The target is a bacterial virulence protein.

Target sequence: MHEEPLPPSNIVLYQTEKGNVTVSVIFEDKTFWLTQKAMAELFNTTPQNITIHLKNIFESEELEERATCKDFLQVQKEGSRTVQRNTAFYKLDAIIAVGYRVNSKQATAFRKWATQTLKEYIIKGFVLNDDMLKNGRR

Starting binder sequence: DEEEELIERLAARARRLARRIRSIPPKDRNAIFTSIIRFIESALNELRALRSSGESSEEFREEAADAQEELDLLAELIDVFFEKLAEQQ

The predicted pose of the binder on its target:
């Protein structure tokens, strides 16, 4: 449990050539993290469908939940009040694994974006051992 | 018939990429490469399903174009990755 909330979630608005996607993300530990709700929005599916895919991913041991899921303290508005809640976030490895289990145009657009982004990281001299890939390599 | 040949060409490309990924020394491997190969296999299966369903040639062509673009991007990523490994030698 974190004692202090992270800064407000960044609202990352990006649009693919195939659709409009608005995503709220946290950049932490040199990677990015999404909630299940954010993945549902990203992939244009239901939160329930995301939950089922994550369950199957972890039960099949494709990924270890403890290595890819983390709670962050978030600030929410409920009416006129502000509330702090621990919310589960999933890092890039889990997001990608969910992405290939969802059959939608938004998931296709995400995969193309992720591939291009990784290539640009490598070209610009970011060593793979520093960011998105190194943290999941071991 | 043309659709089957396209699927087989894409499958051959996917197999070549998988072989390149498997040649990466264990110390340099990353789980994301495995996820990428799973995705390619899923996309190919989807193309086969569309073909056998007899639905729309337009839908098949759209999905095939997406798969081809993703394979192109993955091939470029793998090429750059190997170039960087060679620079470390």
């Amino acid at each position: 449990m974190h004692e202090e909330p992270l800064p407000p979630s960044n609202i990352v608005l990006y649009q693919t050539e195939k659709g409009n996607v608005t995503v709220s993300v946290i950049f932490e530990d040199k990677t990015f993290w999404l909630t299940q709700k954010a993945m549902a929005e990203l992939f244009n599916t239901t939160p329930q469908n995301i939950t089922i895919h994550l369950k199957n991913i972890f039960e099949s041991e494709e990924l270890e939940e403890r290595a890819t899921c983390k709670d962050f303290l978030q600030v929410q508005k409920e009416g006129s009040r502000t509330v702090q809640r621990n919310t589960a976030f999933y890092k890039l490895d889990a997001i990608i694994a969910v992405g290939y289990r969802v059959n939608s145009k938004q998931a296709t657009a995400f995969r193309k974006w992720a591939t291009q982004t990784l290539k640009e990281y490598i070209i610009k001299g970011f060593v793979l051992n520093d960011d998105m890939l190194k943290n999941g390599r071991r | 018939d043309e659709e089957e040949e396209l699927i087989e060409r894409l499958a051959a490309r996917a197999r070549r990429l998988a072989r390149r990924i498997r040649s990466i020394p264990p110390k340099d491997r990353n789980a994301i490469f495995t996820s990428i190969i799973r995705f390619i296999e899923s996309a190919l299966n989807e193309l086969r399903a569309l073909r056998s369903s007899g639905e729309s040639s337009e839908e098949f062509r759209e999905e095939a174009a997406d798969a081809q673009e993703e394979l192109d991007l993955l091939a470029e990523l793998i090429d750059v990755f190997f170039e960087k490994l060679a620079e470390q030698q």

All structures and effects on binding described here are computed predictions, not measurements.

## Trial 1: Glu76

With isoleucine in place of Glu76, in the binder's third helix, the design is predicted to bind more weakly. The glutamate forms a salt bridge with target Lys119, which a hydrocarbon side chain cannot replace. The variant cannot be placed reliably on the target.

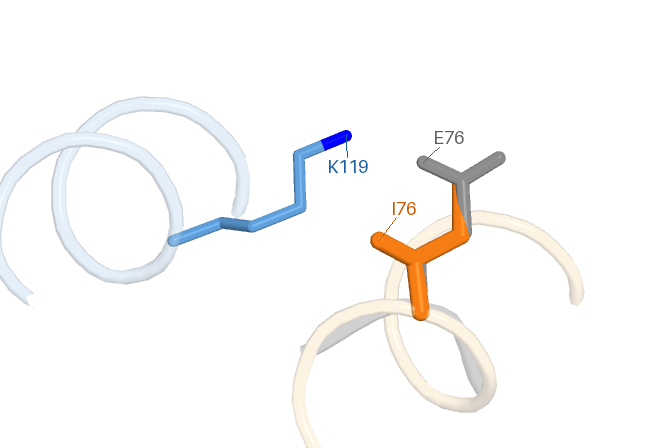
Isoleucine in place of Glu76, overlaid on the parent pose near Lys119, with the old side chain gray, the new one orange and target residues blue. In every panel, a dashed line is a polar contact in that particular model; some don't hold up in repeat predictions, and the text doesn't count them.

## Trial 2: Glu46

Aspartate in place of Glu46, in the binder's second helix, leaves predicted binding about the same. The glutamate only grazes target Asn103, and the shorter acid finds no lasting partner as the binder shifts. The parent sequence stays.

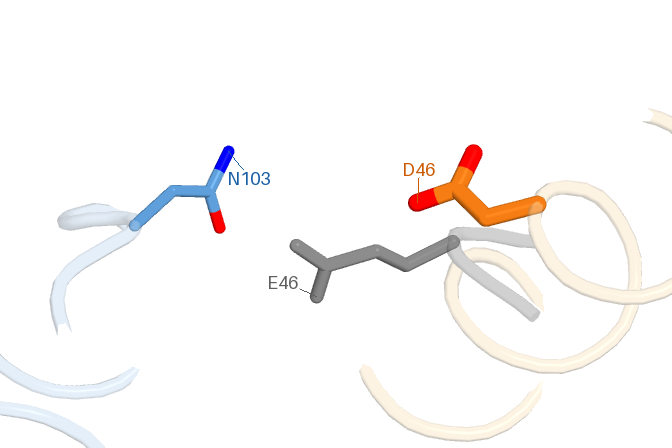
Aspartate in place of Glu46, with target Asn103.

## Trial 3: Arg29 and Asp66

Aspartate in place of loop residue Arg29 and glutamine in place of third-helix Asp66 have a neutral predicted effect and are not kept. Position 29 hardly engages the target either way. Gln66 gives up a salt bridge to target Lys112 but still rests against it, suggesting that this charge pair is dispensable.

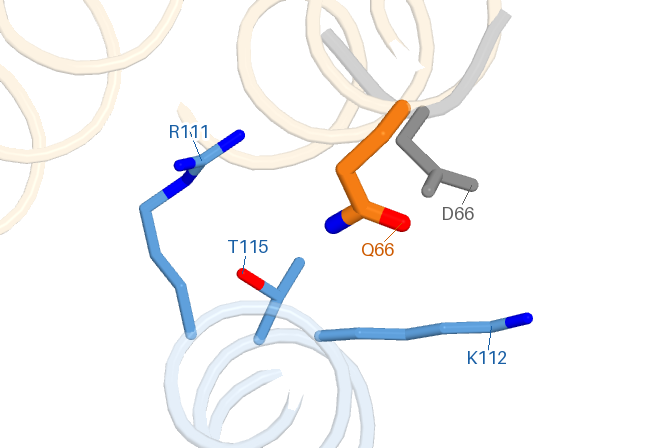
Glutamine in place of Asp66, superposed in the new pose near target Arg111, Lys112 and Thr115.

## Trial 4: Glu46 and Glu76

The predicted effect of aspartate in place of Glu46 and tyrosine in place of Glu76 is negative, and the pose becomes uncertain. Since Asp46 alone is neutral, the likely cause is Tyr76, which, like isoleucine, offers target Lys119 no countercharge.

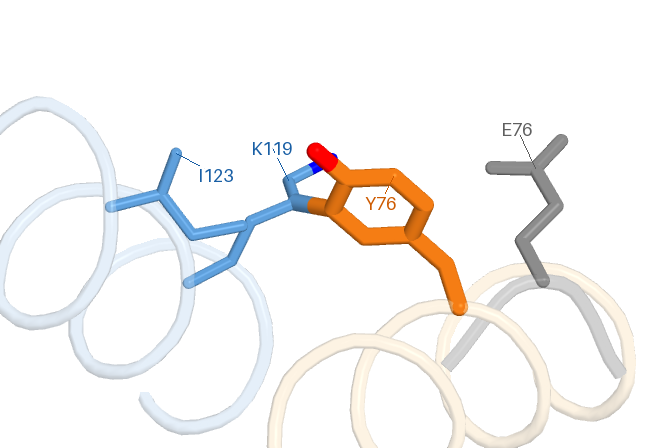
Tyrosine in place of Glu76, with target Lys119 and Ile123.

## Trial 5: Ala31, Phe39 and Glu70

A variant with glutamate in place of Ala31, tyrosine in place of Phe39 and proline in place of Glu70 is predicted to bind much more weakly, with no dependable pose. In the parent's second helix, Ala31 lacks a steady partner and Phe39 lies against target Tyr100 and Arg111. Third-helix Glu70 pairs with that arginine. Proline removes the charge and tends to break helices, making it a plausible but unproven cause.

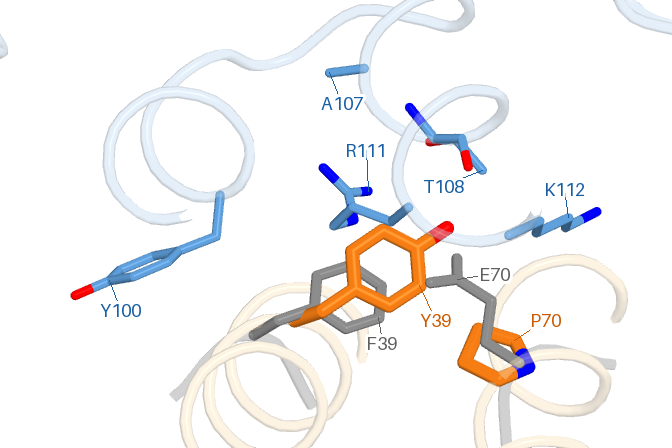
Tyrosine in place of Phe39 and proline in place of Glu70, overlaid on the parent pose near target Tyr100, Arg111 and Lys112.

## Trial 6: Arg29 and Glu70

Lysine in place of Arg29 and leucine in place of Glu70 give a negative predicted effect and no trustworthy pose. The first mutation is conservative and replaces a residue without steady contacts. Leucine suits a helix, so losing the salt bridge to target Arg111 is the likelier explanation.

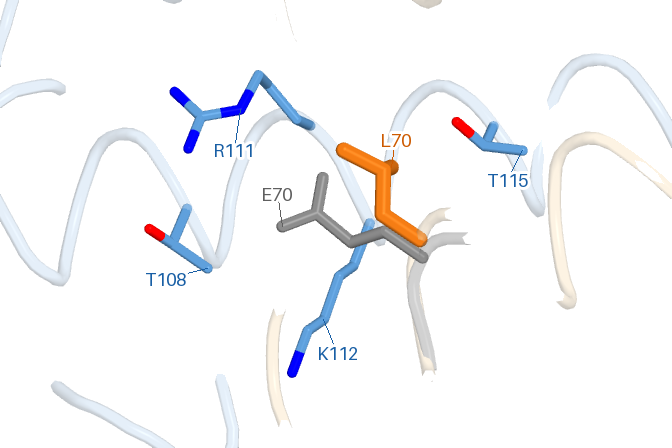
Leucine in place of Glu70, overlaid on the parent pose near target Arg111 and Lys112.

## Trial 7: Ser35, Glu63 and Leu73

With proline in place of Ser35, lysine in place of Glu63 and isoleucine in place of Leu73, the binder is predicted to bind more weakly. Its placement is unresolved, and each mutation is suspect. Proline may distort the second helix, lysine adds positive charge to a third helix that faces basic target residues, and isoleucine reshapes a side chain nestled against target Lys112 and Thr115.

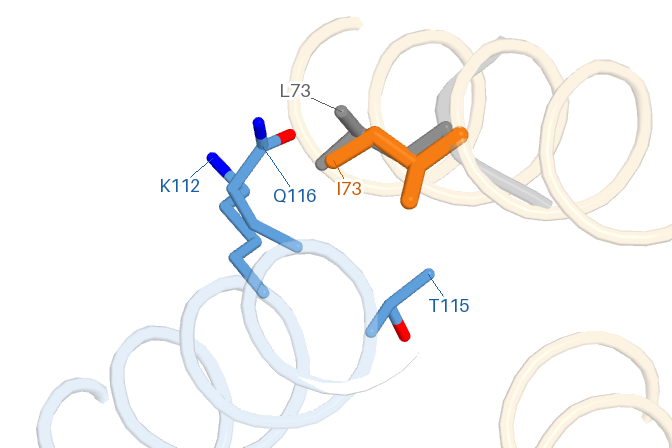
Isoleucine in place of Leu73, overlaid on the parent pose near target Lys112, Thr115 and Gln116.

## Trial 8: Asp28 and Arg29

Asparagine in place of Asp28 and glutamine in place of Arg29 make little predicted difference. Neither loop position holds a target contact before or after, although the binder moves. The parent sequence is retained.

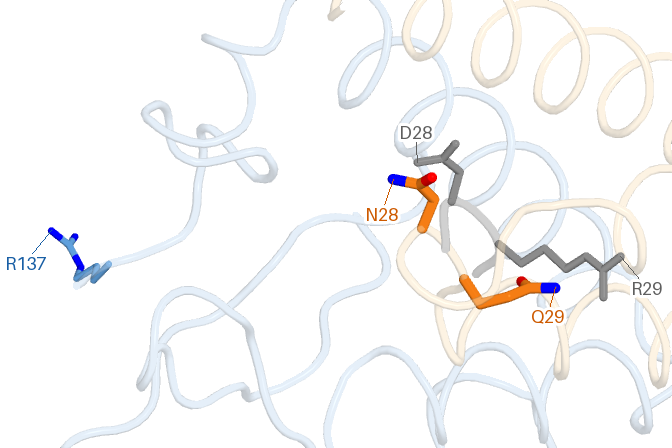
Asparagine in place of Asp28 and glutamine in place of Arg29, with target Arg137.

## Trial 9: Glu70, Leu77 and Lys84

For glycine in place of Glu70, methionine in place of Leu77 and arginine in place of Lys84, the predicted effect is strongly negative. No reliable complex emerges. In the parent's third helix, Leu77 sits against target Thr115, Leu118 and Lys119, and Lys84 against target Ile122. Their replacements are fairly conservative, whereas glycine removes the bridge to target Arg111 and may loosen the helix.

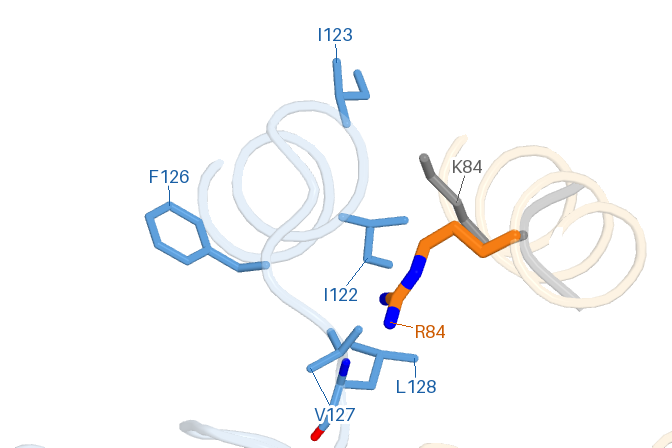
Arginine in place of Lys84, overlaid on the parent pose near target Ile122, Ile123 and Phe126.

## Trial 10: Arg38

With lysine in place of Arg38, in the second helix, the design is predicted to bind more tightly. The arginine contacts target Tyr100 and forms a salt bridge with target Glu62. Lysine loses both and lies near the like charge of target Arg101, so its own contacts do not explain the gain. The binder shifts, however, bringing its Thr34 against target Glu62 and its Ser35 against target Ala97. This variant becomes the parent sequence.

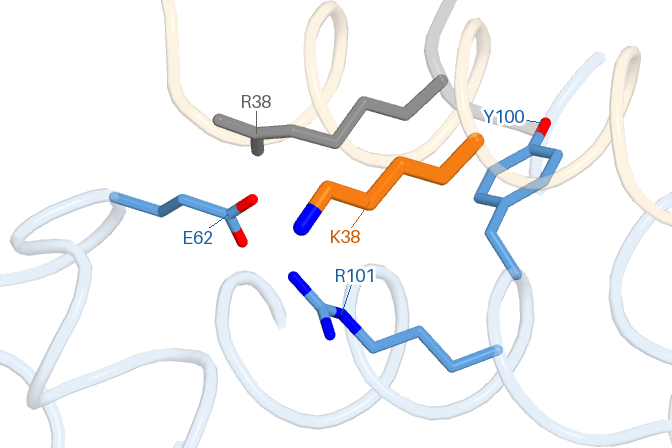
Lysine in place of Arg38, with target Glu62, Tyr100 and Arg101.

## Trial 11: Phe39, Asn45 and Glu46

Leucine in place of Phe39, methionine in place of Asn45 and serine in place of Glu46 together have a positive predicted effect. Leu39 keeps contact with target Arg111 but leaves target Tyr100, whose ring now meets the nonpolar Met45, where asparagine had no partner. Ser46 hydrogen-bonds to target Arg111. As the pose shifts, binder Ser42 also bonds to that arginine, and binder Lys38 reaches target Asp93. The credit cannot be divided, and all three second-helix mutations are carried forward.

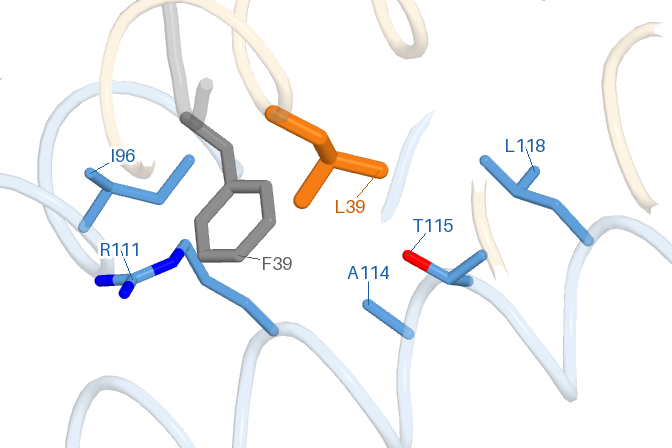
Leucine in place of Phe39, superposed in the new pose near target Ile96, Arg111 and Leu118.

## Trial 12: Glu70, Leu77 and Lys84

Given lysine in place of Glu70, serine in place of Leu77 and glutamate in place of Lys84, the design is predicted to bind far more weakly. With no credible pose, explanations are tentative. Lys70 would repel target Arg111, Ser77 would remove nonpolar bulk beside target Leu118, and Glu84 would offer target Ile122 a shorter carbon chain.

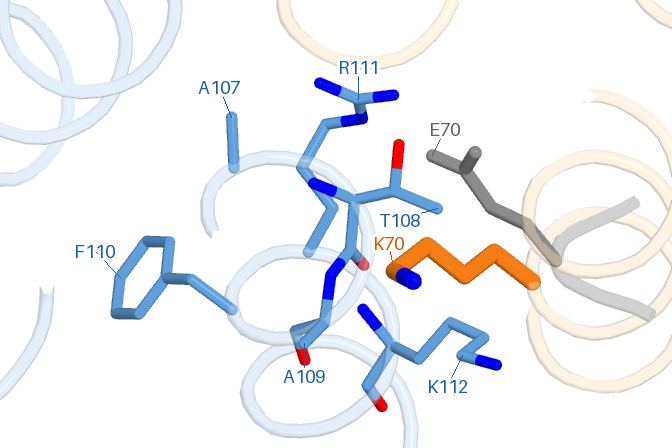
Lysine in place of Glu70, overlaid on the parent pose near target Thr108, Arg111 and Lys112.

## Trial 13: Ser35 and Ser42

The predicted effect is positive for asparagine in place of Ser35 and alanine in place of Ser42, both in the second helix. Ser35 only brushes the target, whereas the longer amide hydrogen-bonds to target Thr31 and the backbone of target Lys30, and rests on target Leu92. Ala42 gives up the hydrogen bond to target Arg111 but fits against it and target Ile96. The new bonds and alanine's helix preference may both help, and both mutations join the parent sequence.

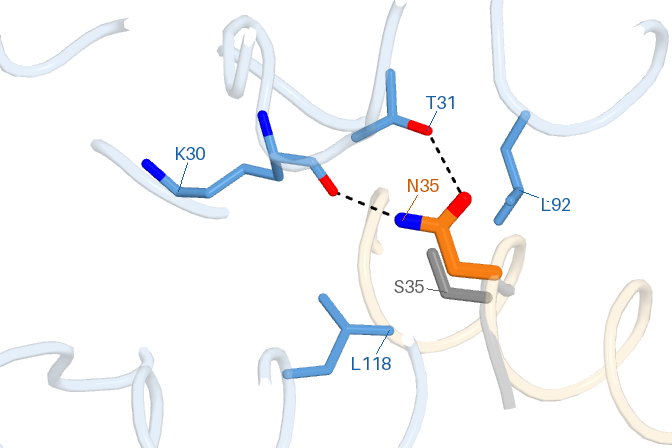
Asparagine in place of Ser35, with target Lys30, Thr31, Leu92 and Leu118.

## Trial 14: Asp66 and Lys84

Serine in place of Asp66 and glycine in place of Lys84 have a strongly negative predicted effect. Ser66 loses the salt bridge to target Lys112, Gly84 loses contact with target Ile122, and the binder moves. Glutamine was tolerated at position 66 in an earlier parent, which points tentatively to the glycine.

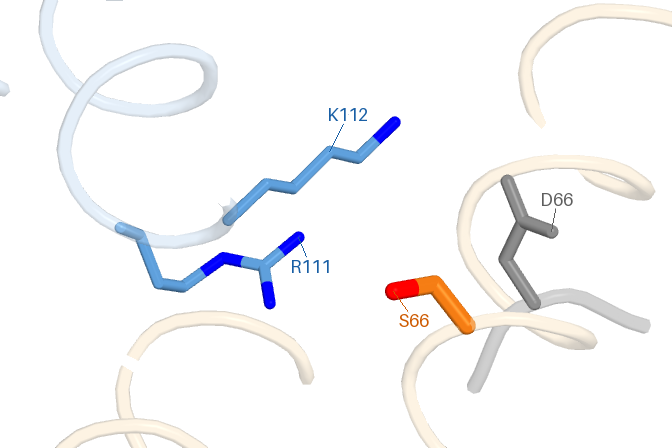
Serine in place of Asp66, superposed in the new pose near target Arg111 and Lys112.

## Trial 15: Glu69, Leu77 and Gln88

A binder with leucine in place of Glu69, lysine in place of Leu77 and leucine in place of Gln88, all in the third helix, is predicted to bind much more weakly. Leu69 abandons the salt bridge to target Lys112. Lys77 loses target Thr115 and Leu118, keeping only the like-charged target Lys119, while position 88 stays peripheral. The first two changes probably account for the loss.

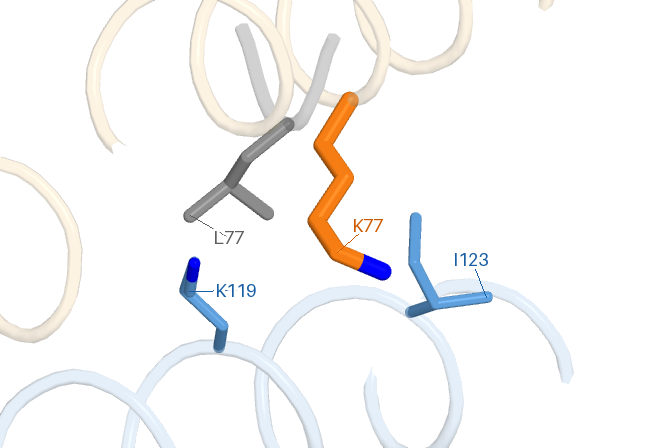
Lysine in place of Leu77, superposed in the new pose near target Lys119 and Ile123.

## Trial 16: Lys38 and Leu73

With alanine in place of Lys38 and phenylalanine in place of Leu73, the predicted effect is sharply negative. Ala38 scarcely reaches target Asp93. Phe73 meets target Lys119 and Ile123 instead of Lys112 and Thr115, and binder Glu69 loses its salt bridge. The third helix appears to slide, perhaps because the ring is too bulky for the leucine's site.

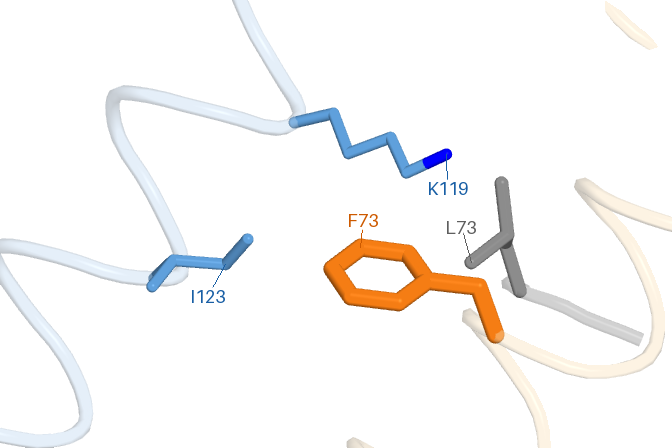
Phenylalanine in place of Leu73, superposed in the new pose near target Lys119 and Ile123.

## Trial 17: Asn30 and Ala49

With aspartate in place of Asn30 and arginine in place of Ala49, the design is predicted to bind more tightly. Neither original residue has a steady partner. Asp30, in the loop, forms a salt bridge with target Lys30. Arg49, in the second helix, lies against target Tyr100 and hydrogen-bonds to its backbone. Either could contribute, and both are kept.

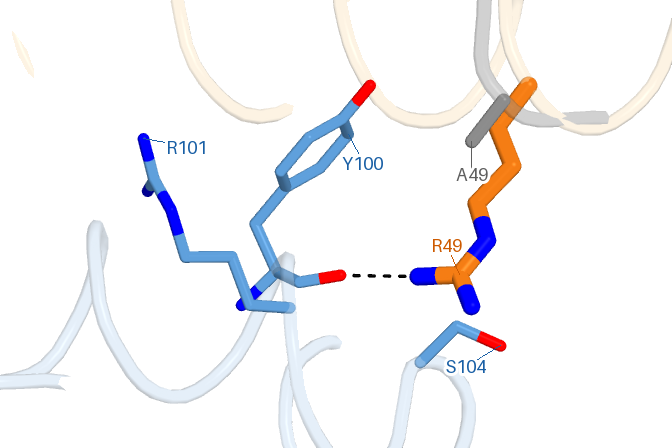
Arginine in place of Ala49, with target Tyr100, Arg101 and Ser104.

## The final design

This last variant is the best overall and is predicted to bind far more tightly than the starting design, in a confidently modelled pose.

Final binder sequence: DEEEELIERLAARARRLARRIRSIPPKDRDAIFTNIIKLIEAALMSLRRLRSSGESSEEFREEAADAQEELDLLAELIDVFFEKLAEQQ

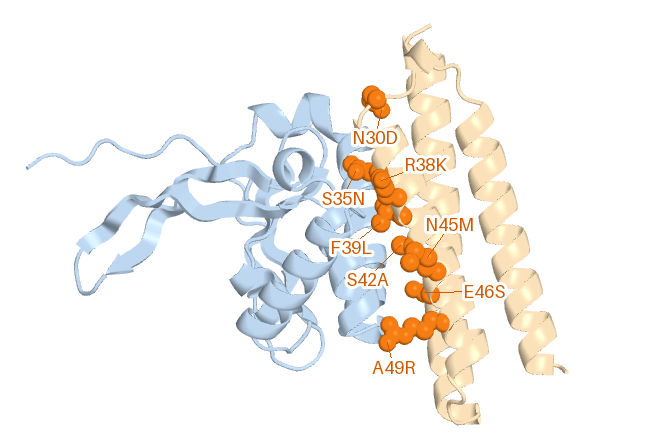
The final complex, with the target pale blue, the binder pale orange and side chains that differ from the start as orange spheres.

The predictions favor a third helix whose acids face the target's basic residues, especially binder Glu76 at Lys119, Glu70 at Arg111 and probably Glu69 at Lys112. Nonpolar packing accompanies these pairs, with binder Leu73 and Leu77 around target Thr115, and binder Val80, Phe81 and the chain of Lys84 on target Ile122.

On the second helix and preceding loop, they favor binder Asp30 and Asn35 as polar partners for target Lys30 and Thr31, and binder Lys38 opposite target Asp93. Binder Leu39, Ala42 and a hydrogen-bonding Ser46 surround target Arg111, while the long binder side chains Met45 and Arg49 meet target Tyr100.

The predictions disfavor removing the acid at binder position 70 or 76. Less certainly, since these mutations come in groups, they disfavor proline or glycine in the contacting helices, an aromatic ring at position 73 and polar residues at position 77.